# A helical minibinder against the 13 kDa ribonucleoprotein-associated protein

The surface covered by this binder lay mainly along one helix of the eukaryotic 13 kDa ribonucleoprotein-associated protein. There, leucines, an isoleucine and a histidine formed a largely nonpolar strip with acidic residues at either end, bordered by loops and a neighbouring helix.

Target sequence: MSAPNPKAFPLADAALTQQILDVVQQAANLRQLKKGANEATKTLNRGISEFIIMAADCEPIEILLHLPLLCEDKNVPYVFVPSRVALGRACGVSRPVIAASITTNDASAIKTQIYAVKDKIETLLI

Starting binder, 80 residues in three helices: DEEEEEEELSEEDREDLEELLDDLKYAYRVAEKYLERTDDPERRERLEEYKEALEDMIEYLQENPDESGAEIIEAYASSR

In silico complex, binder last:
């Protein structure tokens, strides 16, 4: 098992990771999810992202590093989870996913769950 | 063999590579902007590390678009 890349900051602990992946799966079912680093980038540029999830075991991780910087520029929370395979599974696909974006929907059935995760992520970012 | 005929990327992969390169270059400029505005030593160190990593990846992708780029670009792009 590879150790997490130190550039994958902040890294969610196991409990937060599971909470994040549960929200990702529900968002995918509600079509509130964009998967892929290029799609995540587009949601940030369009101002429709609630928060960004990335995978710490992405190799090379450098293809993700614009996302933390863009998120800080757009004031959007972001977090790494340990496994791209697990993130892909949560997104409802059978391949690894290295990044995903939860998109804004004021009428969302999971709005409370999304905001609870955002609050926890924000404490990691300081 | 480095002298083998260079494989060409598909048109879709070339567009995705260009998008990735644009995103990396933009992030480099964002890192420069924040380095001008922050005094926090830990954050400055992280920004410098990100900036260096972005430069290396931009150079790598520009020099190796066909050989190593297809797998990287597939991971970068949304699922198709």

All structures and binding outcomes described here came from computational prediction, and none was measured.

In the starting model, binder L20, M57 and I72 gathered around target I63 at one end of the strip. Binder A27, V30, A31 and Y50 surrounded target L69, while binder K33, Y34 and R43 met the acidic pair beyond it, target E72 and D73. Each candidate was made by mutating the incumbent, the best binder so far, and was judged against it.

## The margins of the nonpolar strip

The first candidate, L20M+A77G, left predicted binding about the same. Methionine lay against target I63 as leucine had, a conservative exchange between nonpolar side chains, and position 77 still only grazed target N38. Binder Y76 gained a hydrogen bond to target H66, but the starting design remained the incumbent.

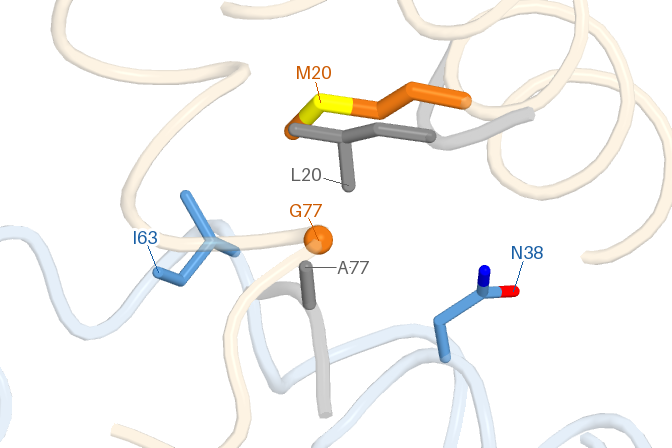
L20M+A77G near target N38 and I63, with old side chains in gray, new ones in orange and target residues in blue. These views use one predicted model apiece and draw its polar contacts as dashes; the text goes by what most predictions agree on, which may be fewer bonds.

Y26W+L47R was neither favored nor disfavored by the calculation. Tryptophan kept the tyrosine's contact with target L70 and reached target N45 and K74, but gave up the hydrogen bond to target D73. Binder R47 formed a salt bridge with target E72 while binder R43 lost its own, so the gains and losses may have cancelled.

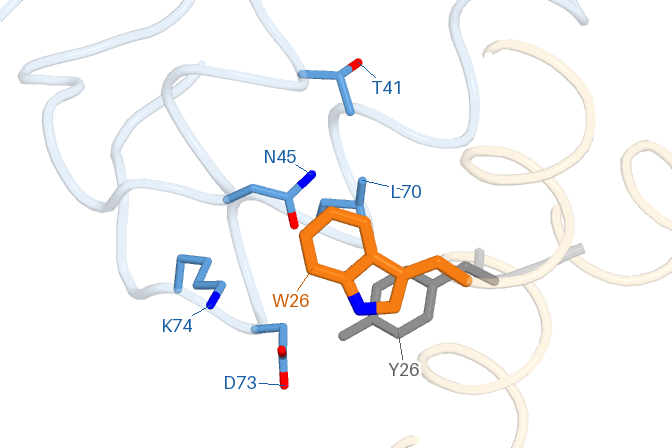
Y26W beside target T41, N45, L70, D73 and K74.

With R46I+A77N, computed binding again hardly moved. Position 46 lost its contact with target F9, the new asparagine hydrogen-bonded to target N38, and binder Y76 added hydrogen bonds to target T41 and H66. Either the lost contact mattered little or the new bonds made up for it.

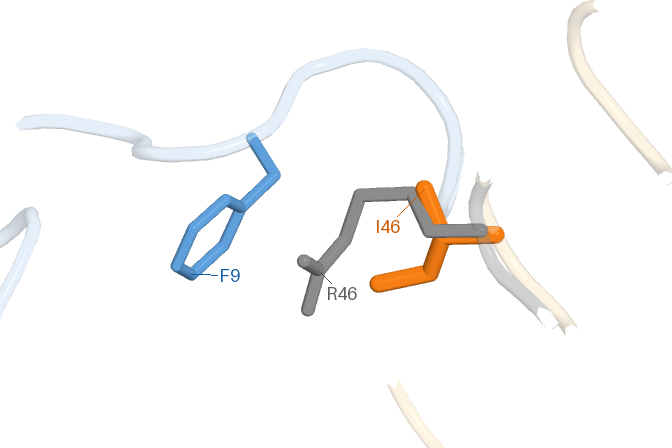
R46I next to target F9.

L24D+V30E+R46V was predicted to destabilize the complex, and the binder could not be placed reliably. In the incumbent, V30 rested on target L69, R46 lay on target F9, and L24 skimmed target E62 and H66. Carboxylates are costly to strip of water, so adding them beside a nonpolar strip with acidic ends was a plausible cause.

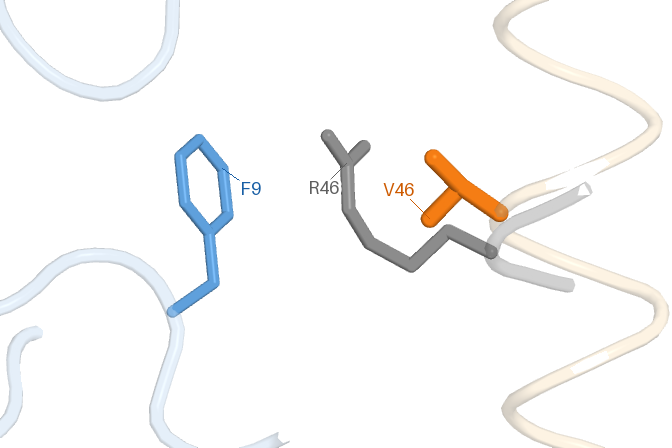
R46V near target F9, with the variant laid onto the earlier design's pose.

Predicted binding was also weaker for R46Y+L54W+S78G, which yielded no trustworthy binding geometry. Binder L54 had sat just within reach of target E62, L65, H66 and L69. Tryptophan may have been too bulky for this central spot, although its effect could not be separated from those of the other mutations.

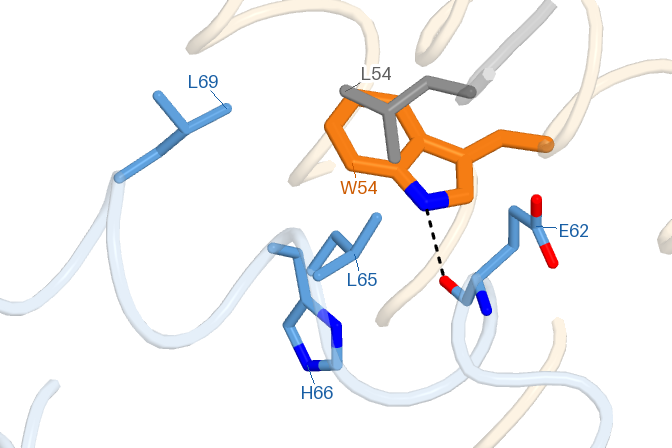
L54W among target E62, L65, H66 and L69.

## The binder's tail and the helices facing the strip

The calculation disfavored R46S+S79Y and left its placement uncertain. Serine removed the long side chain that had met target F9, while tyrosine added bulk where S79 had only brushed target R95. Since an earlier candidate had lost the contact at position 46 without penalty, the old contacts offered no clear explanation.

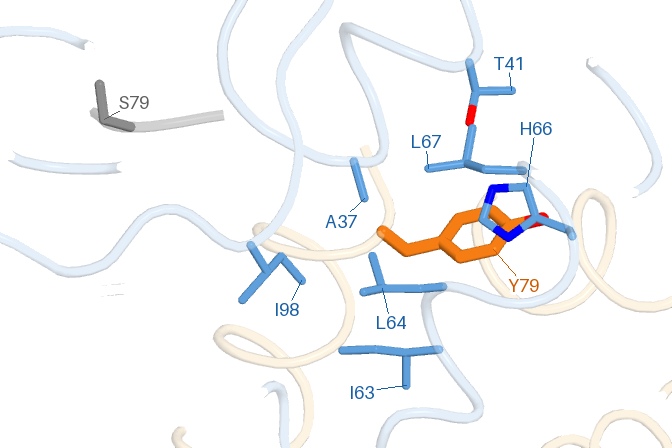
S79Y laid onto the earlier design's pose, near target A37, T41, I63, H66 and I98.

S78E alone came out level with the incumbent. Serine had made glancing contacts with target K35, G36, E39 and R95, and glutamate merely grazed target P96. This loop position apparently contributed little, even with a new charge.

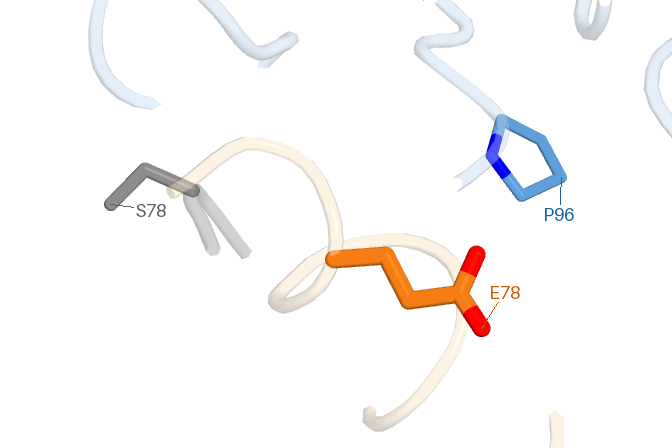
S78E beside target P96, with the old binder laid onto the new pose.

For L20Q+Y26I+S78R, computed binding went down sharply, and no dependable pose emerged. Glutamine put a polar amide where leucine had covered target I63, and isoleucine lacked the ring and hydroxyl with which Y26 had engaged target L70 and D73. Methionine and tryptophan had been tolerated at these sites, suggesting that lost nonpolar coverage mattered, though the arginine may have contributed.

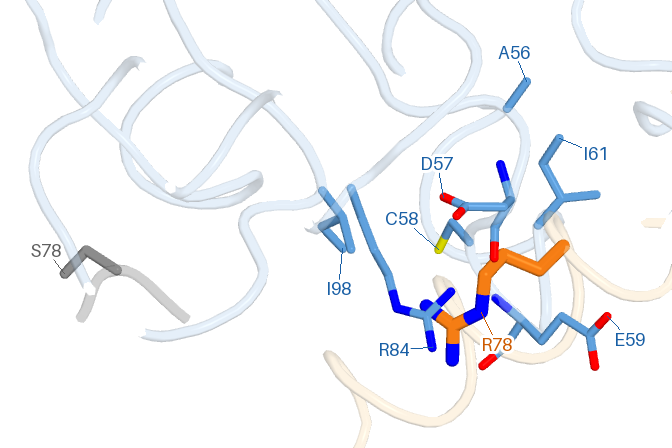
S78R laid onto the earlier design's pose, near target D57, C58, E59, R84 and I98.

M57A+S78A was inferior by the score, with no well-defined bound arrangement. Binder M57 had spread across target P60, E62 and I63, a span that alanine's single methyl group cannot cover. Because position 78 was so lightly engaged, shortening the methionine seemed the likelier cause.

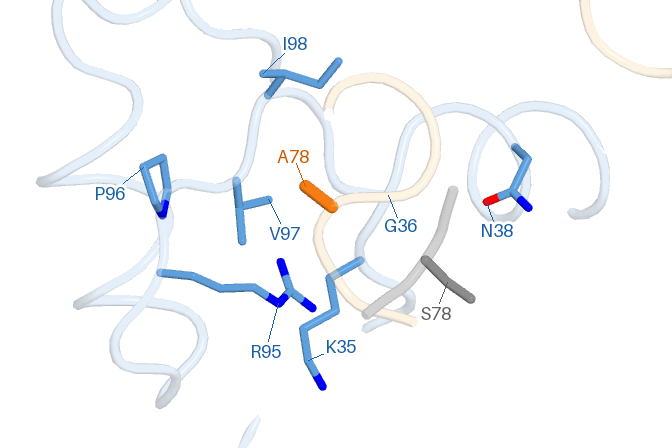
S78A laid onto the earlier design's pose, near target K35, G36, N38 and R95 through I98.

## The acidic pair and the loops at either end

K33R+Y50R+A75L was predicted to stabilize the complex greatly, and it became the incumbent. Binder R33 preserved the salt bridge to target D73. Binder Y50 had lain on target L65, P68 and L69 and hydrogen-bonded to the backbone of target K7. Its replacement stayed against target P68, formed a salt bridge with target E72, and hydrogen-bonded to target Y78 and the backbone of target F9. Arginine suits such a boundary, having a nonpolar stem and a charged tip that donates several hydrogen bonds.

At the other end, binder L75 settled against target I98, which alanine had scarcely reached. Binder L54 also gained contact with target H66, and binder Y76 a hydrogen bond to target T41. Both R50 and L75 looked useful, but this candidate could not divide the credit.

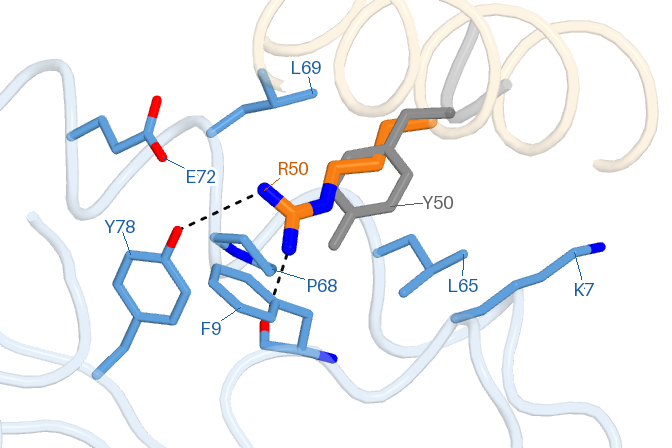
Y50R among target K7, F9, L65, P68, L69, E72 and Y78.

Adding D56E made no appreciable difference to predicted binding. Neither acid held a steady contact with the target, and the charge was unchanged. The mutation was not kept.

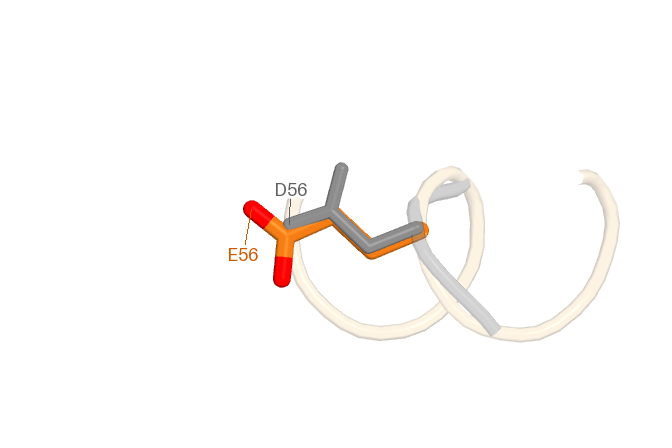
D56E, with no target residue close enough to be drawn.

L75K brought computed binding down. Lysine found a hydrogen bond to the backbone of target E59 but abandoned the leucine's packing against target I98. As a lone mutation, it showed that position 75 mattered to the prediction, probably because a hydrogen bond competing with water was a poor exchange for buried nonpolar surface.

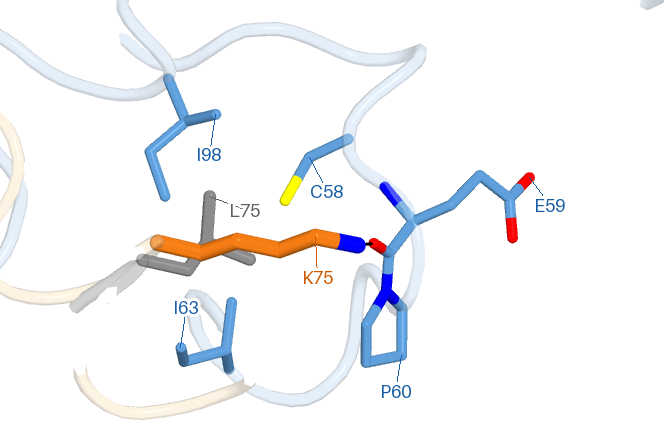
L75K near target C58, E59, P60, I63 and I98.

A31G+Y34D+R50A was strongly disfavored by the calculation. Glycine loosened the contact with target L69. Aspartate put a negative charge beside target E72, where tyrosine had packed and hydrogen-bonded to the backbone, and alanine erased the arginine's salt bridge and hydrogen bonds. Together, the mutations appeared to turn attraction at the acidic pair into repulsion.

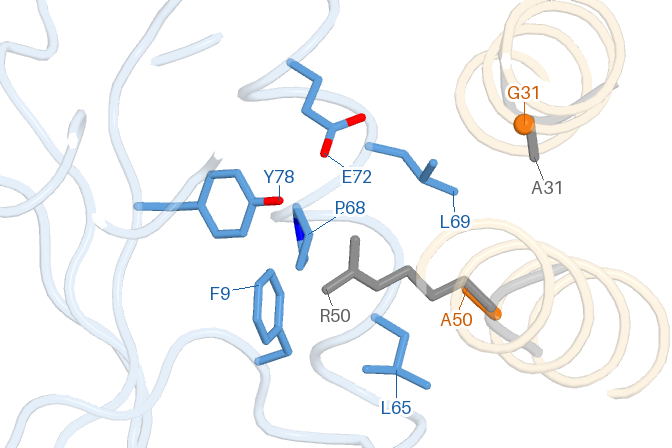
R50A and A31G with target F9, L65, P68, L69, E72 and Y78.

Predicted binding was stronger with V30I, which was carried forward. Valine had touched target L69 and D73, and isoleucine kept both while extending to target L70. One extra carbon probably filled spare room on the strip. Elsewhere, binder R50 gained contact with target L69, and the backbone of binder R80 hydrogen-bonded to that of target I98.

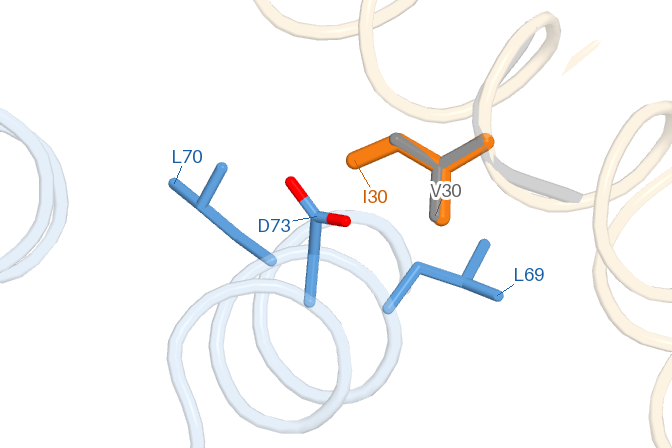
V30I against target L69, L70 and D73.

## Target R95 and the surface around target I63 and H66

S79I+R80Q proved far inferior by the score. Binder R80 had packed against target R95, despite their like charges, and held the backbone hydrogen bond to target I98. Glutamine did neither, and isoleucine, like the serine before it, made only faint contacts. Binder L20 also left target I63 and binder R50 left target L69, suggesting a disturbance that spread beyond the tail.

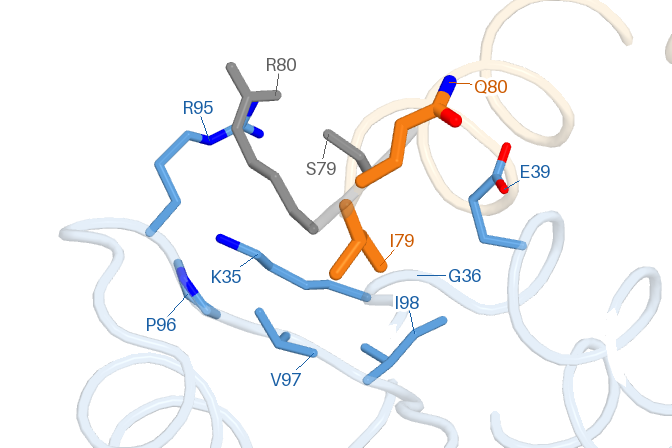
S79I+R80Q near target K35, G36, E39 and R95 through I98.

A53G+S79L+R80Q was predicted to destabilize the complex severely. Leucine gained packing on target V97, and binder L54 on target L65, but the terminal arginine's contacts vanished again and binder D23 parted from target T41. Position 53 stayed marginal to the interface, although glycine may have weakened the second helix.

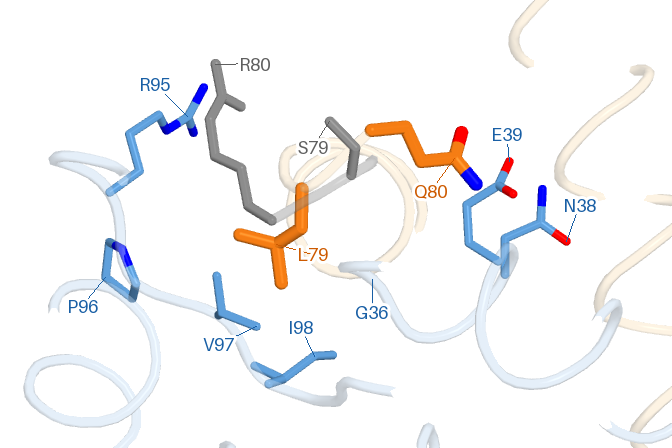
S79L and R80Q near target G36, N38, E39 and R95 through I98.

Computed binding fell with L20F+L75F. Binder F20 kept target I63 and added target H66, while F75 shifted from target I98 to target C58, E59, P60 and I63. Binder D23 gained a hydrogen bond to target N45, but binder I72 lost target P60 and I63, and binder R50 lost target L69. The rings seemed to displace existing packing as much as add to it.

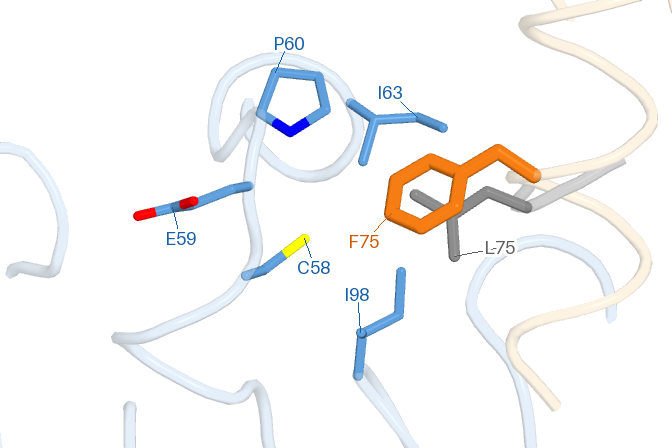
L75F among target C58, E59, P60, I63 and I98.

The calculation favored A27G+R80Q, and both mutations entered the incumbent. Glycine only skimmed target H66 and L69, where alanine had packed. Glutamine removed the like-charge pairing with target R95, along with the arginine's packing and backbone hydrogen bond. Binder D23 now met target H66, and binder Y34 packed against and hydrogen-bonded to target D73, while binder L20 and I72 lost target I63.

Removing a methyl group may have let the first helix settle differently. Charge relief alone was an incomplete explanation, because R80Q had also appeared in two strongly disfavored candidates, both with a larger nonpolar residue at position 79.

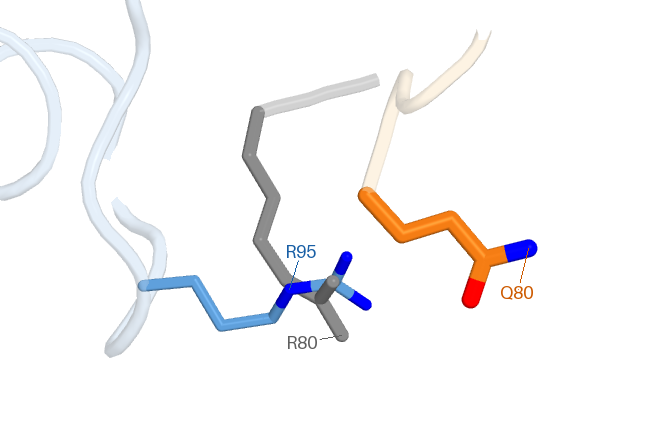
R80Q beside target R95, with the old binder laid onto the new pose.

L24F left predicted binding essentially unchanged and was not adopted. Phenylalanine kept the leucine's contact with target H66 and added target I63, while binder A53 reached target E62. Binder D23, L54 and M57 lost target H66, L65 and E62, respectively, which suggested a roughly even trade.

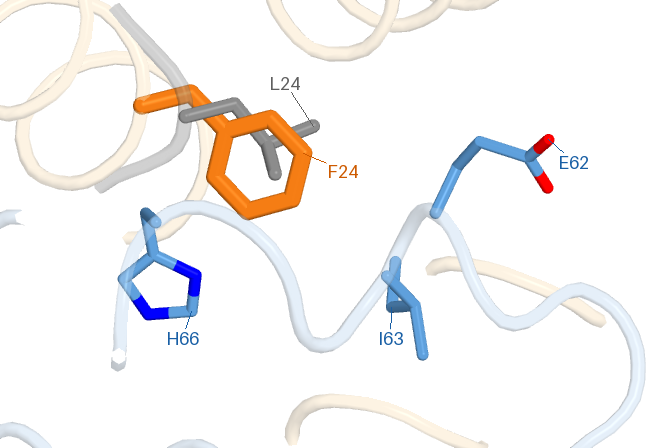
L24F beside target E62, I63 and H66.

## The interface as a whole

The best design carried A27G+V30I+K33R+Y50R+A75L+R80Q, and its predicted binding was far stronger than that of the starting binder, with a confidently modelled interface.

Final sequence: DEEEEEEELSEEDREDLEELLDDLKYGYRIAERYLERTDDPERRERLEERKEALEDMIEYLQENPDESGAEIIELYASSQ

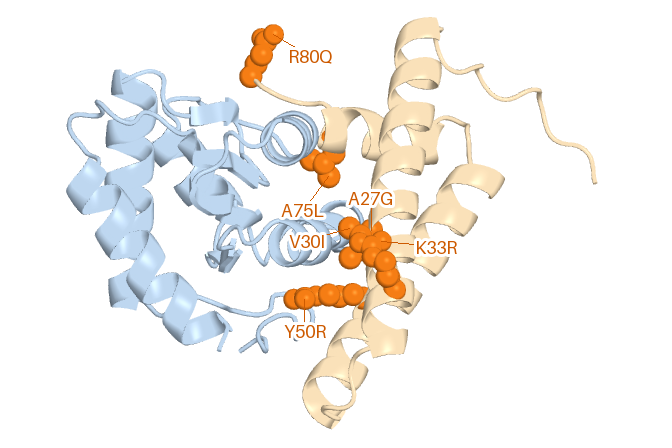
The whole final complex, with the target in pale blue, the binder in pale orange and side chains that differ from the start as orange spheres.

The predictions favored nonpolar side chains of moderate size along the strip: binder I30 over target L69 and L70, binder L24 and L54 against target H66, binder M57 across target P60 and I63, and binder L75 between target I63 and I98. Single mutations gave the clearest support to isoleucine over valine at position 30 and leucine over lysine at position 75.

Around this core, the favored design paired binder R50 with target E72 and nearby hydrogen-bond acceptors, and binder R33 and Y34 with target D73. Binder Y76 hydrogen-bonded to target N38, T41 and H66, and binder E19 formed a salt bridge with target K42, though neither position was varied.

The predictions argued against acids facing the strip or the acidic pair, a shortened side chain at binder position 50 or 57, and added bulk at binder position 54, 75 or 79. Those warnings came from combined mutations and were therefore less certain. Overall, the calculation favored a closely fitted nonpolar centre, with positive charges and hydrogen-bond donors facing the target's acidic pair.